# A minibinder against an archaeal DUF5615 domain-containing protein

The surface that the binder covers on this archaeal DUF5615 domain-containing protein comprises a helical face, rich in aromatic and lysine side chains, and a neighbouring strand near the C-terminus. All structures and all effects on binding described here come from computation, and none has been measured.

Target sequence: MKFIADENVPLKAIEKLREDMDIKSVIEIKKGMRDLEIVKISSEEKAVIITFDKDFGRLATVSKVKPFGVILLRIQPKSIEYIYKYIKWLIKMNINFNGKLIIARENNIREIKIK

Starting binder, 94 residues: DDDDDEDFLFFDGDDNEDEREFGPDLSKKQLKKLFKDFLEFMEKDGGDEEGRELVVIFYNILKSFFKYYVRRHGPDEDVEKLMDEVMKKFEKLQ

Predicted starting complex, target first:
């Protein structure tokens, strides 16, 4: 499973996550990448998007090109270690991300089909 | 256009009488593995400050997954026993 993290996910957390998963930050590809470009990469490479940006959830539902999947982090970004451990555990849950917007909170996880 | 941090777009209710399965649909095998992995997590990481915070977070998430599972598939003795073990261990850490 491939993952692509938006620039609002700390690069240092992404670097730690690479031990456990196939993940890249958009910063490593192109600085200042537009959200629609990220959606196109997600669709073409079958990569699940990870982002803190709530507007990305809206874009995922209204975009002509649909992302492969989206994880919207609705947690407090307390530290690099906190974000790293949360994402690591989230991935271990082995949720089916394909075609879904996953809303990941500190007290629940919800899913919405993108279609 | 009302999806700027509004719960309306991503959420059609968190506290409702018409509760549907809004959580992920996990198999018995997946849920049992999560409970076992969490028991191990509590033993290793539940003692440090950041680990304790994550223990509370994932405990609440796993409780919600248990509720979704039972609603979809009915009660299951193996799943219930593991959830009870998780609850007991969580309470000891508090």
């Amino acid at each position: 499973m491939k993952f692509i993290a938006d620039e609002n996910v700390p690069l240092k957390a992404i670097e730690k996550l690479r031990e456990d998963m196939d993940i890249k930050s958009v910063i490593e590809i192109k600085k200042g990448m537009r959200d629609l470009e990220i959606v196109k990469i997600s669709s073409e490479e079958k990569a699940v998007i990870i982002t803190f940006d709530k507007d990305f959830g809206r874009l995922a539902t209204v975009s002509k090109v649909k992302p492969f999947g989206v994880i919207l982090l609705r947690i407090q970004p307390k530290s690099i270690e906190y974000i790293y451990k949360y994402i690591k555990w989230l991935i271990k849950m082995n949720i089916n991300f394909n075609g879904k917007l996953i809303i990941a909170r500190e007290n629940n996880i919800r899913e919405i089909k993108i279609k | 256009d009302d999806d700027d941090d509004e719960d309306f777009l991503f959420f059609d209710g968190d506290d409702n009488e018409d509760e549907r399965e809004f959580g992920p649909d996990l198999s018995k095998k997946q849920l049992k593995k999560l409970f076992k992995d969490f028991l191990e997590f509590m033993e290793k990481d539940g003692g440090d400050e950041e680990g304790r915070e994550l223990v509370v977070i994932f405990y609440n998430i796993l409780k919600s997954f248990f509720k979704y599972y039972v609603r979809r598939h009915g009660p299951d003795e193996d799943v219930e026993k593991l959830m009870d073990e998780v609850m007991k261990k969580f309470e000891k850490l508090q």

Initially, binder helix 3 lies along target Y82, Y86, W89 and M93, helix 2 also meets W89 and M93, and a binder loop pairs with the backbone of target E111. Each mutant is built from, and compared with, the current lead, meaning the best design so far.

## The N-terminal segment and helix 3

With D4E, F11L and E50D together, predicted affinity is essentially unchanged. Binder positions 4 and 11 at most graze the target. The shorter D50 gives up hydrogen bonds to target S79 and Y82, which suggests that these are dispensable here. The starting design stays the lead.

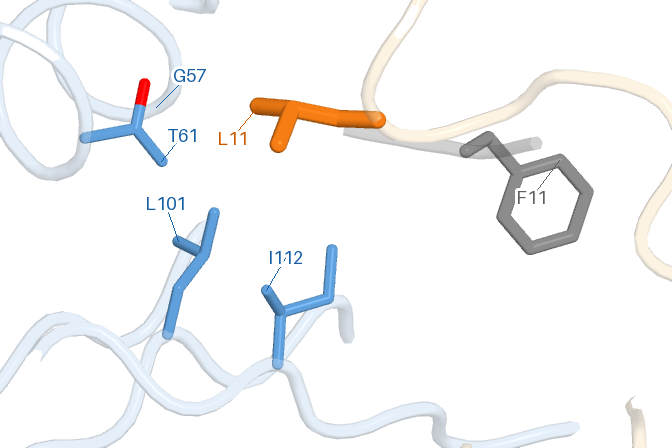
F11L near target G57, T61 and I112, with the old binder overlaid on the new pose, the old side chain gray, the new one orange and target residues blue. These views use one predicted model apiece and draw its polar contacts as dashes; the text goes by what most predictions agree on, which may be fewer bonds.

Predicted affinity decreases for the mutant combining E50Y, I57F and F58W. Y50 loses the glutamate's hydrogen bonds, F57 leaves target Y82, and W58 extends to target L90 and I109. The pose shifts, perhaps to accommodate the larger rings, but no single substitution can be blamed.

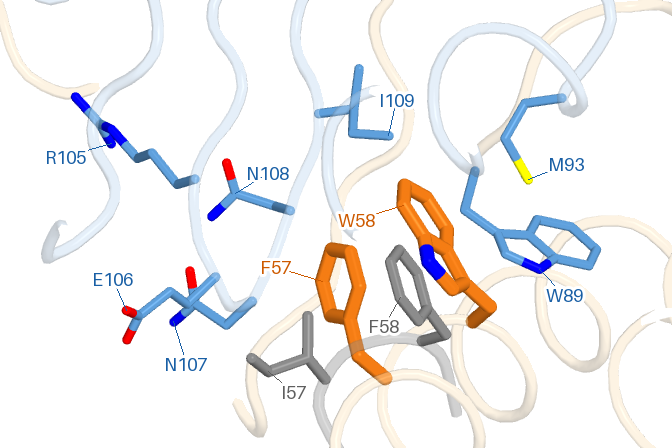
F58W and I57F beside target W89, M93, E106 and I109.

D5W makes no appreciable difference to predicted affinity and is not kept. The aspartate only brushes target K54, and the tryptophan finds no stable partner.

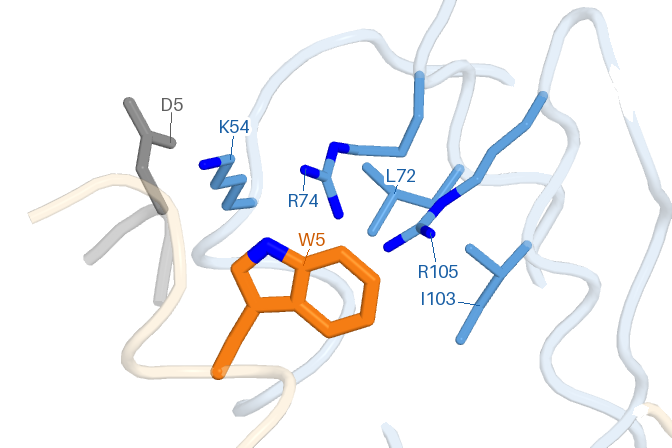
D5W near target K54 and R74, with the old binder overlaid on the new pose.

Combining L34M, E53K and L54R decreases predicted affinity. M34 still meets target M93, but K53 loses the salt bridge to target K78, and R54 brings a positive charge close to target K85. The pose moves, plausibly because this lysine-rich patch repels the new cations.

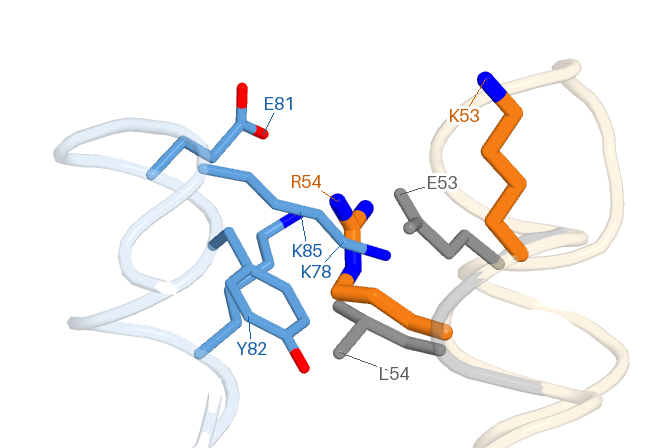
L54R and E53K facing target K78, Y82 and K85.

Under L9T, predicted affinity holds steady and the lead stands. A marginal contact with target I112 disappears, apparently at no cost.

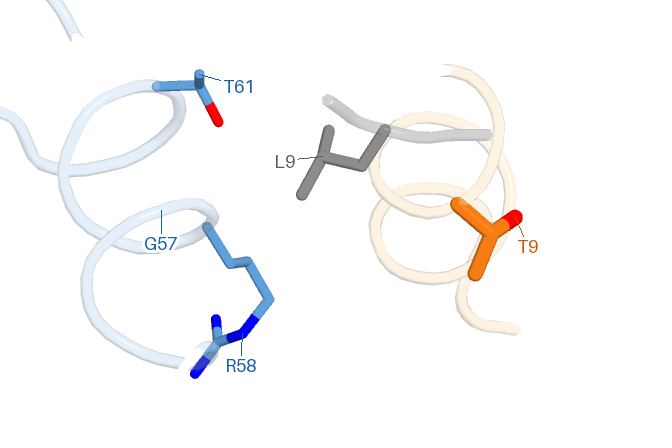
L9T near target G57, R58 and T61.

A large decrease in predicted affinity follows D1Y, L54K and I57Y. No reliable pose emerges, so only the old contacts offer clues. Binder D1 has no stable partner, whereas L54 and I57 both rest on target Y82. A lysine near target K85 and a bulky ring at binder position 57 are therefore the likelier causes.

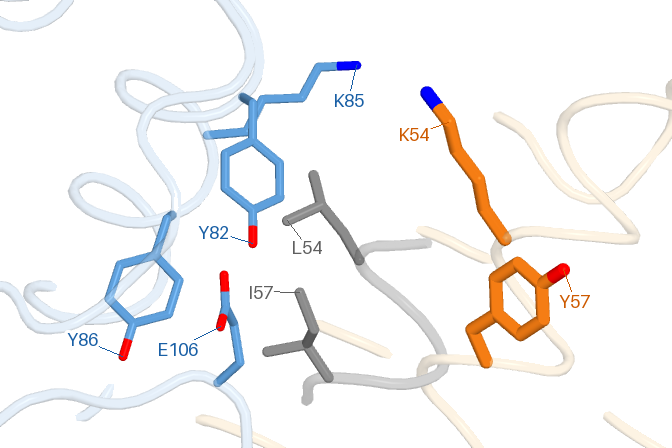
I57Y and L54K, overlaid on the earlier design's pose, with target Y82, K85, Y86 and E106.

## Helices 2 and 3 around target W89 and M93

F41I leaves predicted affinity about level and is not adopted. Isoleucine packs against target W89 as phenylalanine does, so an aromatic ring seems unnecessary, although binder Q30 loses its hydrogen bond to target N94.

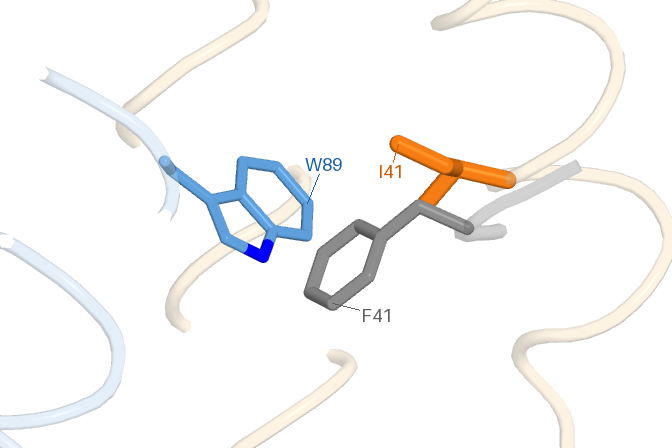
F41I against target W89.

Predicted affinity increases with L34A, which becomes the current lead. Alanine still touches target M93, but the binder resettles: F41 leaves target W89, and F58 and I61 leave M93. Meanwhile, binder E21 gains packing on target I103 and I112 and a salt bridge to R105. The smaller side chain may permit a pose that engages the target's strands better.

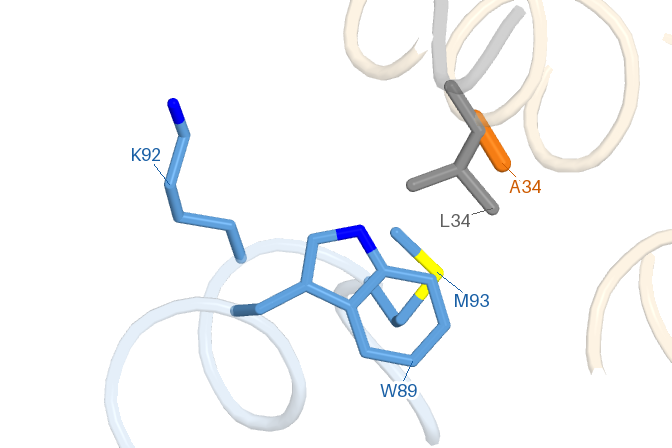
L34A beside target W89, K92 and M93.

N60L, made on this new lead, decreases predicted affinity. Asparagine hydrogen-bonds to target N107, whereas leucine can only lie against it, and binder E21 also loses its bridge to target R105. A polar partner appears to suit this loop better.

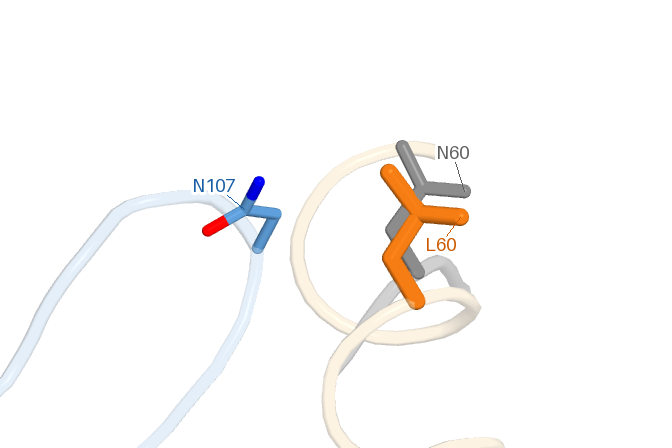
N60L next to target N107.

For F58N, the decrease in predicted affinity is large. Phenylalanine packs against target Y86 and W89. Asparagine hydrogen-bonds to W89 but abandons Y86, and the shifted pose costs binder E21 its contacts. One hydrogen bond seems a poor exchange for a ring buried among aromatics.

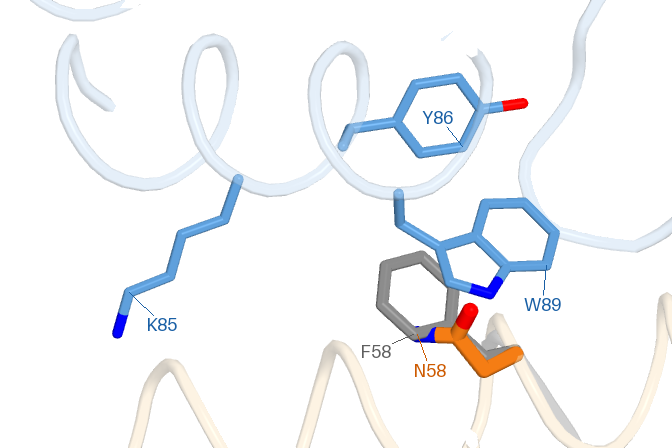
F58N with target K85, Y86 and W89.

The mutant carrying R20K, L54A and I61N shows a sharp decrease in predicted affinity and yields no dependable pose. In the lead, binder R20 is peripheral, L54 covers target Y82 and K85, and I61 reaches from target Y86 and W89 to I109. Stripping hydrophobic surface from the latter two binder positions probably matters most, though their effects cannot be separated.

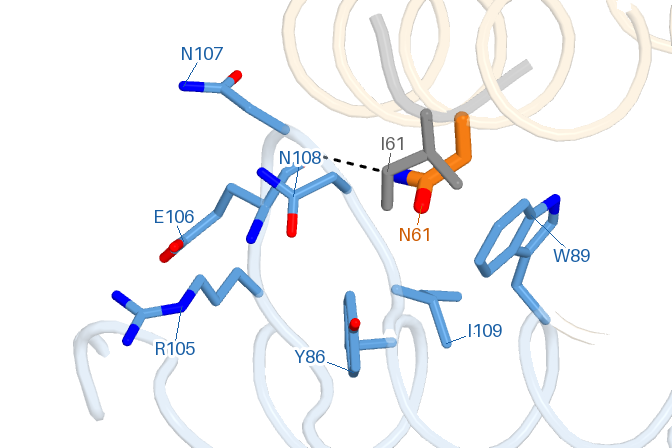
I61N among target Y86, W89, N107 and I109.

## The binder loop and the flanking helices

P24Y decreases predicted affinity markedly. Proline sits on target I95 and I109. Tyrosine keeps I95 and hydrogen-bonds to target K100 and E111, but leaves I109, while the pose shifts and binder E21 disengages. The ring may be too large for this site.

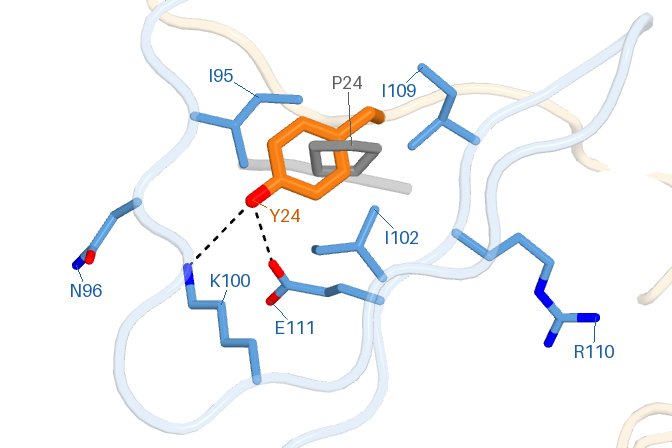
P24Y near target I95, K100, I109 and E111.

When E53Y, L62M and F65M are introduced together, predicted affinity decreases. Y53 packs on target K78 and Y82 but cannot form the salt bridge. M62 stays on target W89, and M65 retains target M93 while losing I109. Binder E21 again loses its contacts, and any of these losses could contribute.

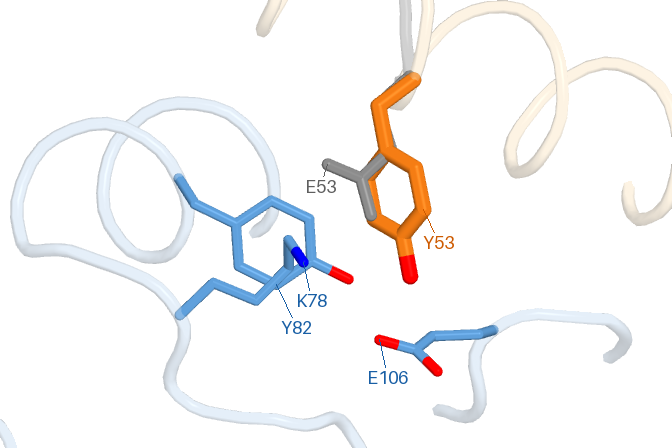
E53Y beside target K78, Y82 and E106.

G23I produces a large increase in predicted affinity and is carried forward with L34A. Glycine only skims the target strand, whereas isoleucine packs against target R110. In the adjusted pose, binder P24 gains target R110 and E111, and binder K33 hydrogen-bonds to the backbone of target K92. A β-branched residue may both cover the arginine's aliphatic stem and hold the loop in an extended shape.

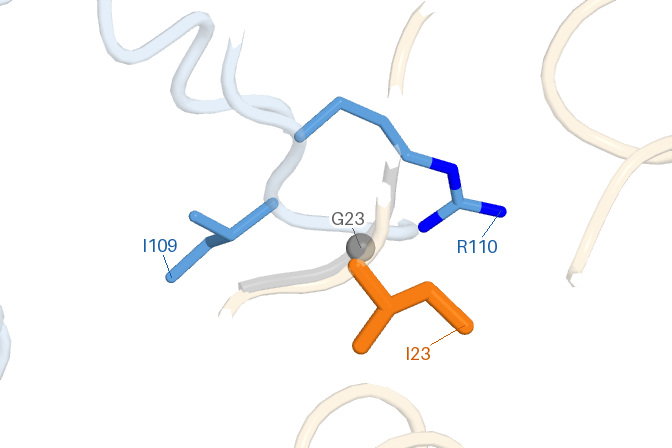
G23I against target I109 and R110.

Predicted affinity decreases steeply with D7E, L54W and F58I. E7 loses the aspartate's contact with target R110, W54 keeps the leucine's partners, and I58 no longer reaches target Y86. The pose shifts, breaking salt bridges from binder D45 and D48 to target K85. The loss of Y86 echoes F58N, but here its share of the effect is uncertain.

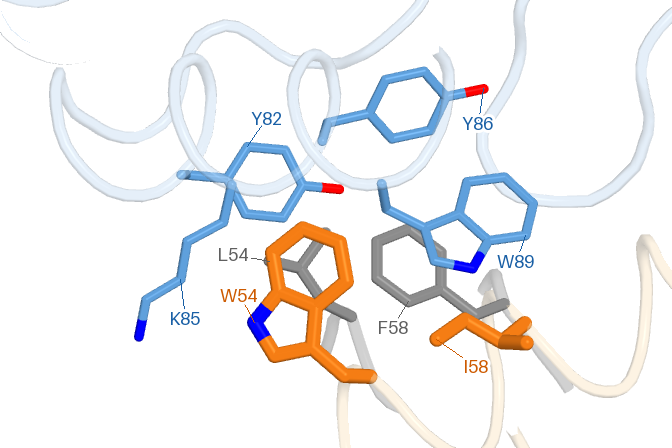
L54W and F58I facing target Y82, K85, Y86 and W89.

F8N has no clear effect on predicted affinity, and the lead is retained. Neither side chain contacts the target consistently.

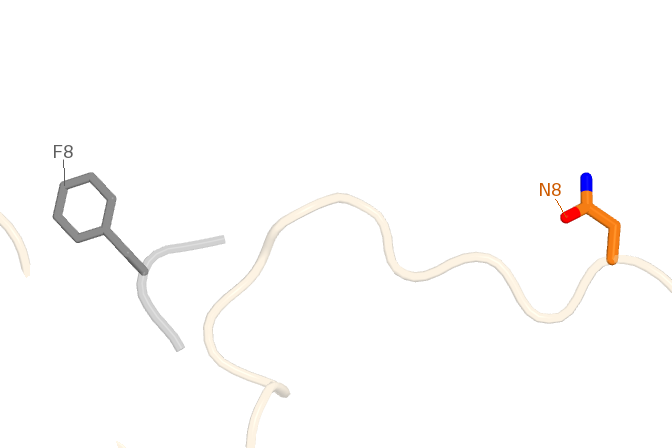
F8N, with the old binder overlaid on the new pose and no target residue close enough to draw.

Together, P24V, I57V and S64V increase predicted affinity, and all are kept. V24 preserves the proline's packing and adds a backbone hydrogen bond with target I109, plausibly through the amide hydrogen that proline lacks. V57 keeps target Y86 and E106 but releases Y82, and V64 only grazes target N107 and N108. As the pose adjusts, binder I23 gains target N108 and binder E21 loses its bridge to target R105. Better strand pairing is a reasonable explanation, but no mutant isolates it.

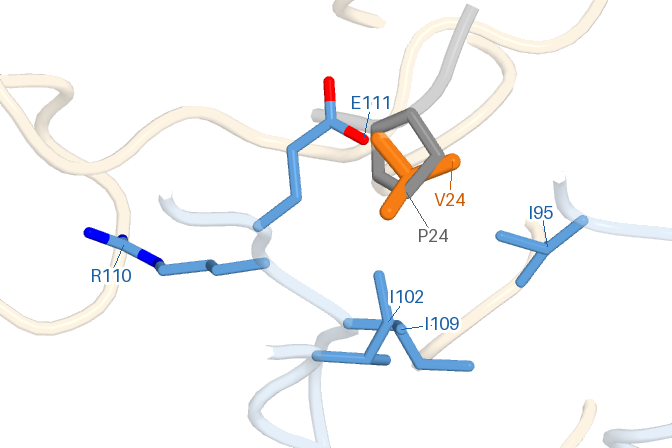
P24V beside target I95, I109, R110 and E111.

## What the target asks of a binder

The best design overall carries G23I, P24V, L34A, I57V and S64V. Its modelled interface is confident, and its predicted affinity is far higher than that of the starting design.

Final sequence: DDDDDEDFLFFDGDDNEDEREFIVDLSKKQLKKAFKDFLEFMEKDGGDEEGRELVVVFYNILKVFFKYYVRRHGPDEDVEKLMDEVMKKFEKLQ

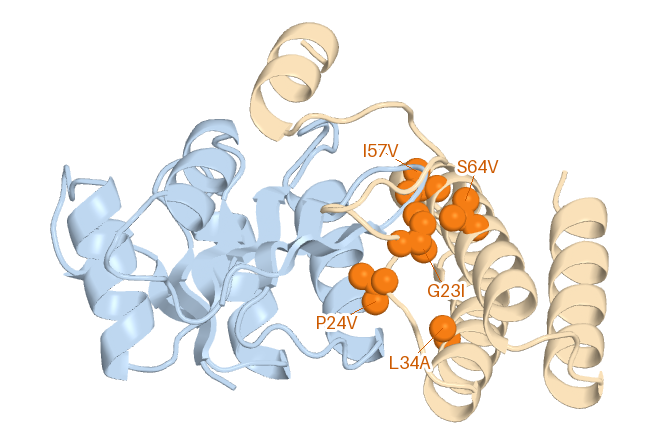
The final complex, with the target pale blue, the binder pale orange and side chains that differ from the start as orange spheres.

Along the target strand from I109 to E111, the predictions favor backbone pairing through binder positions 22 and 24, with isoleucine at 23 against target R110 and a compact hydrophobic residue at 24. On the helical face, they favor alanine at binder position 34 over target M93 and phenylalanine at 58 against target Y86 and W89. Binder L54, I61 and F65 complete this hydrophobic surface, with a modest aliphatic residue at 57, although these positions are tested only in combinations. At the rim, the predicted preference is for acidic residues facing target K78 and K85, as at binder positions 45, 48 and 53, and a hydrogen-bonding side chain at 60.

The predictions disfavor positive charges near those target lysines, small polar residues in the hydrophobic centre and a bulky ring at binder position 24. Mutants with new aromatics at binder positions 54, 57 or 58 also fare poorly, always alongside other substitutions. Isolated changes in the binder's N-terminal helix make little predicted difference.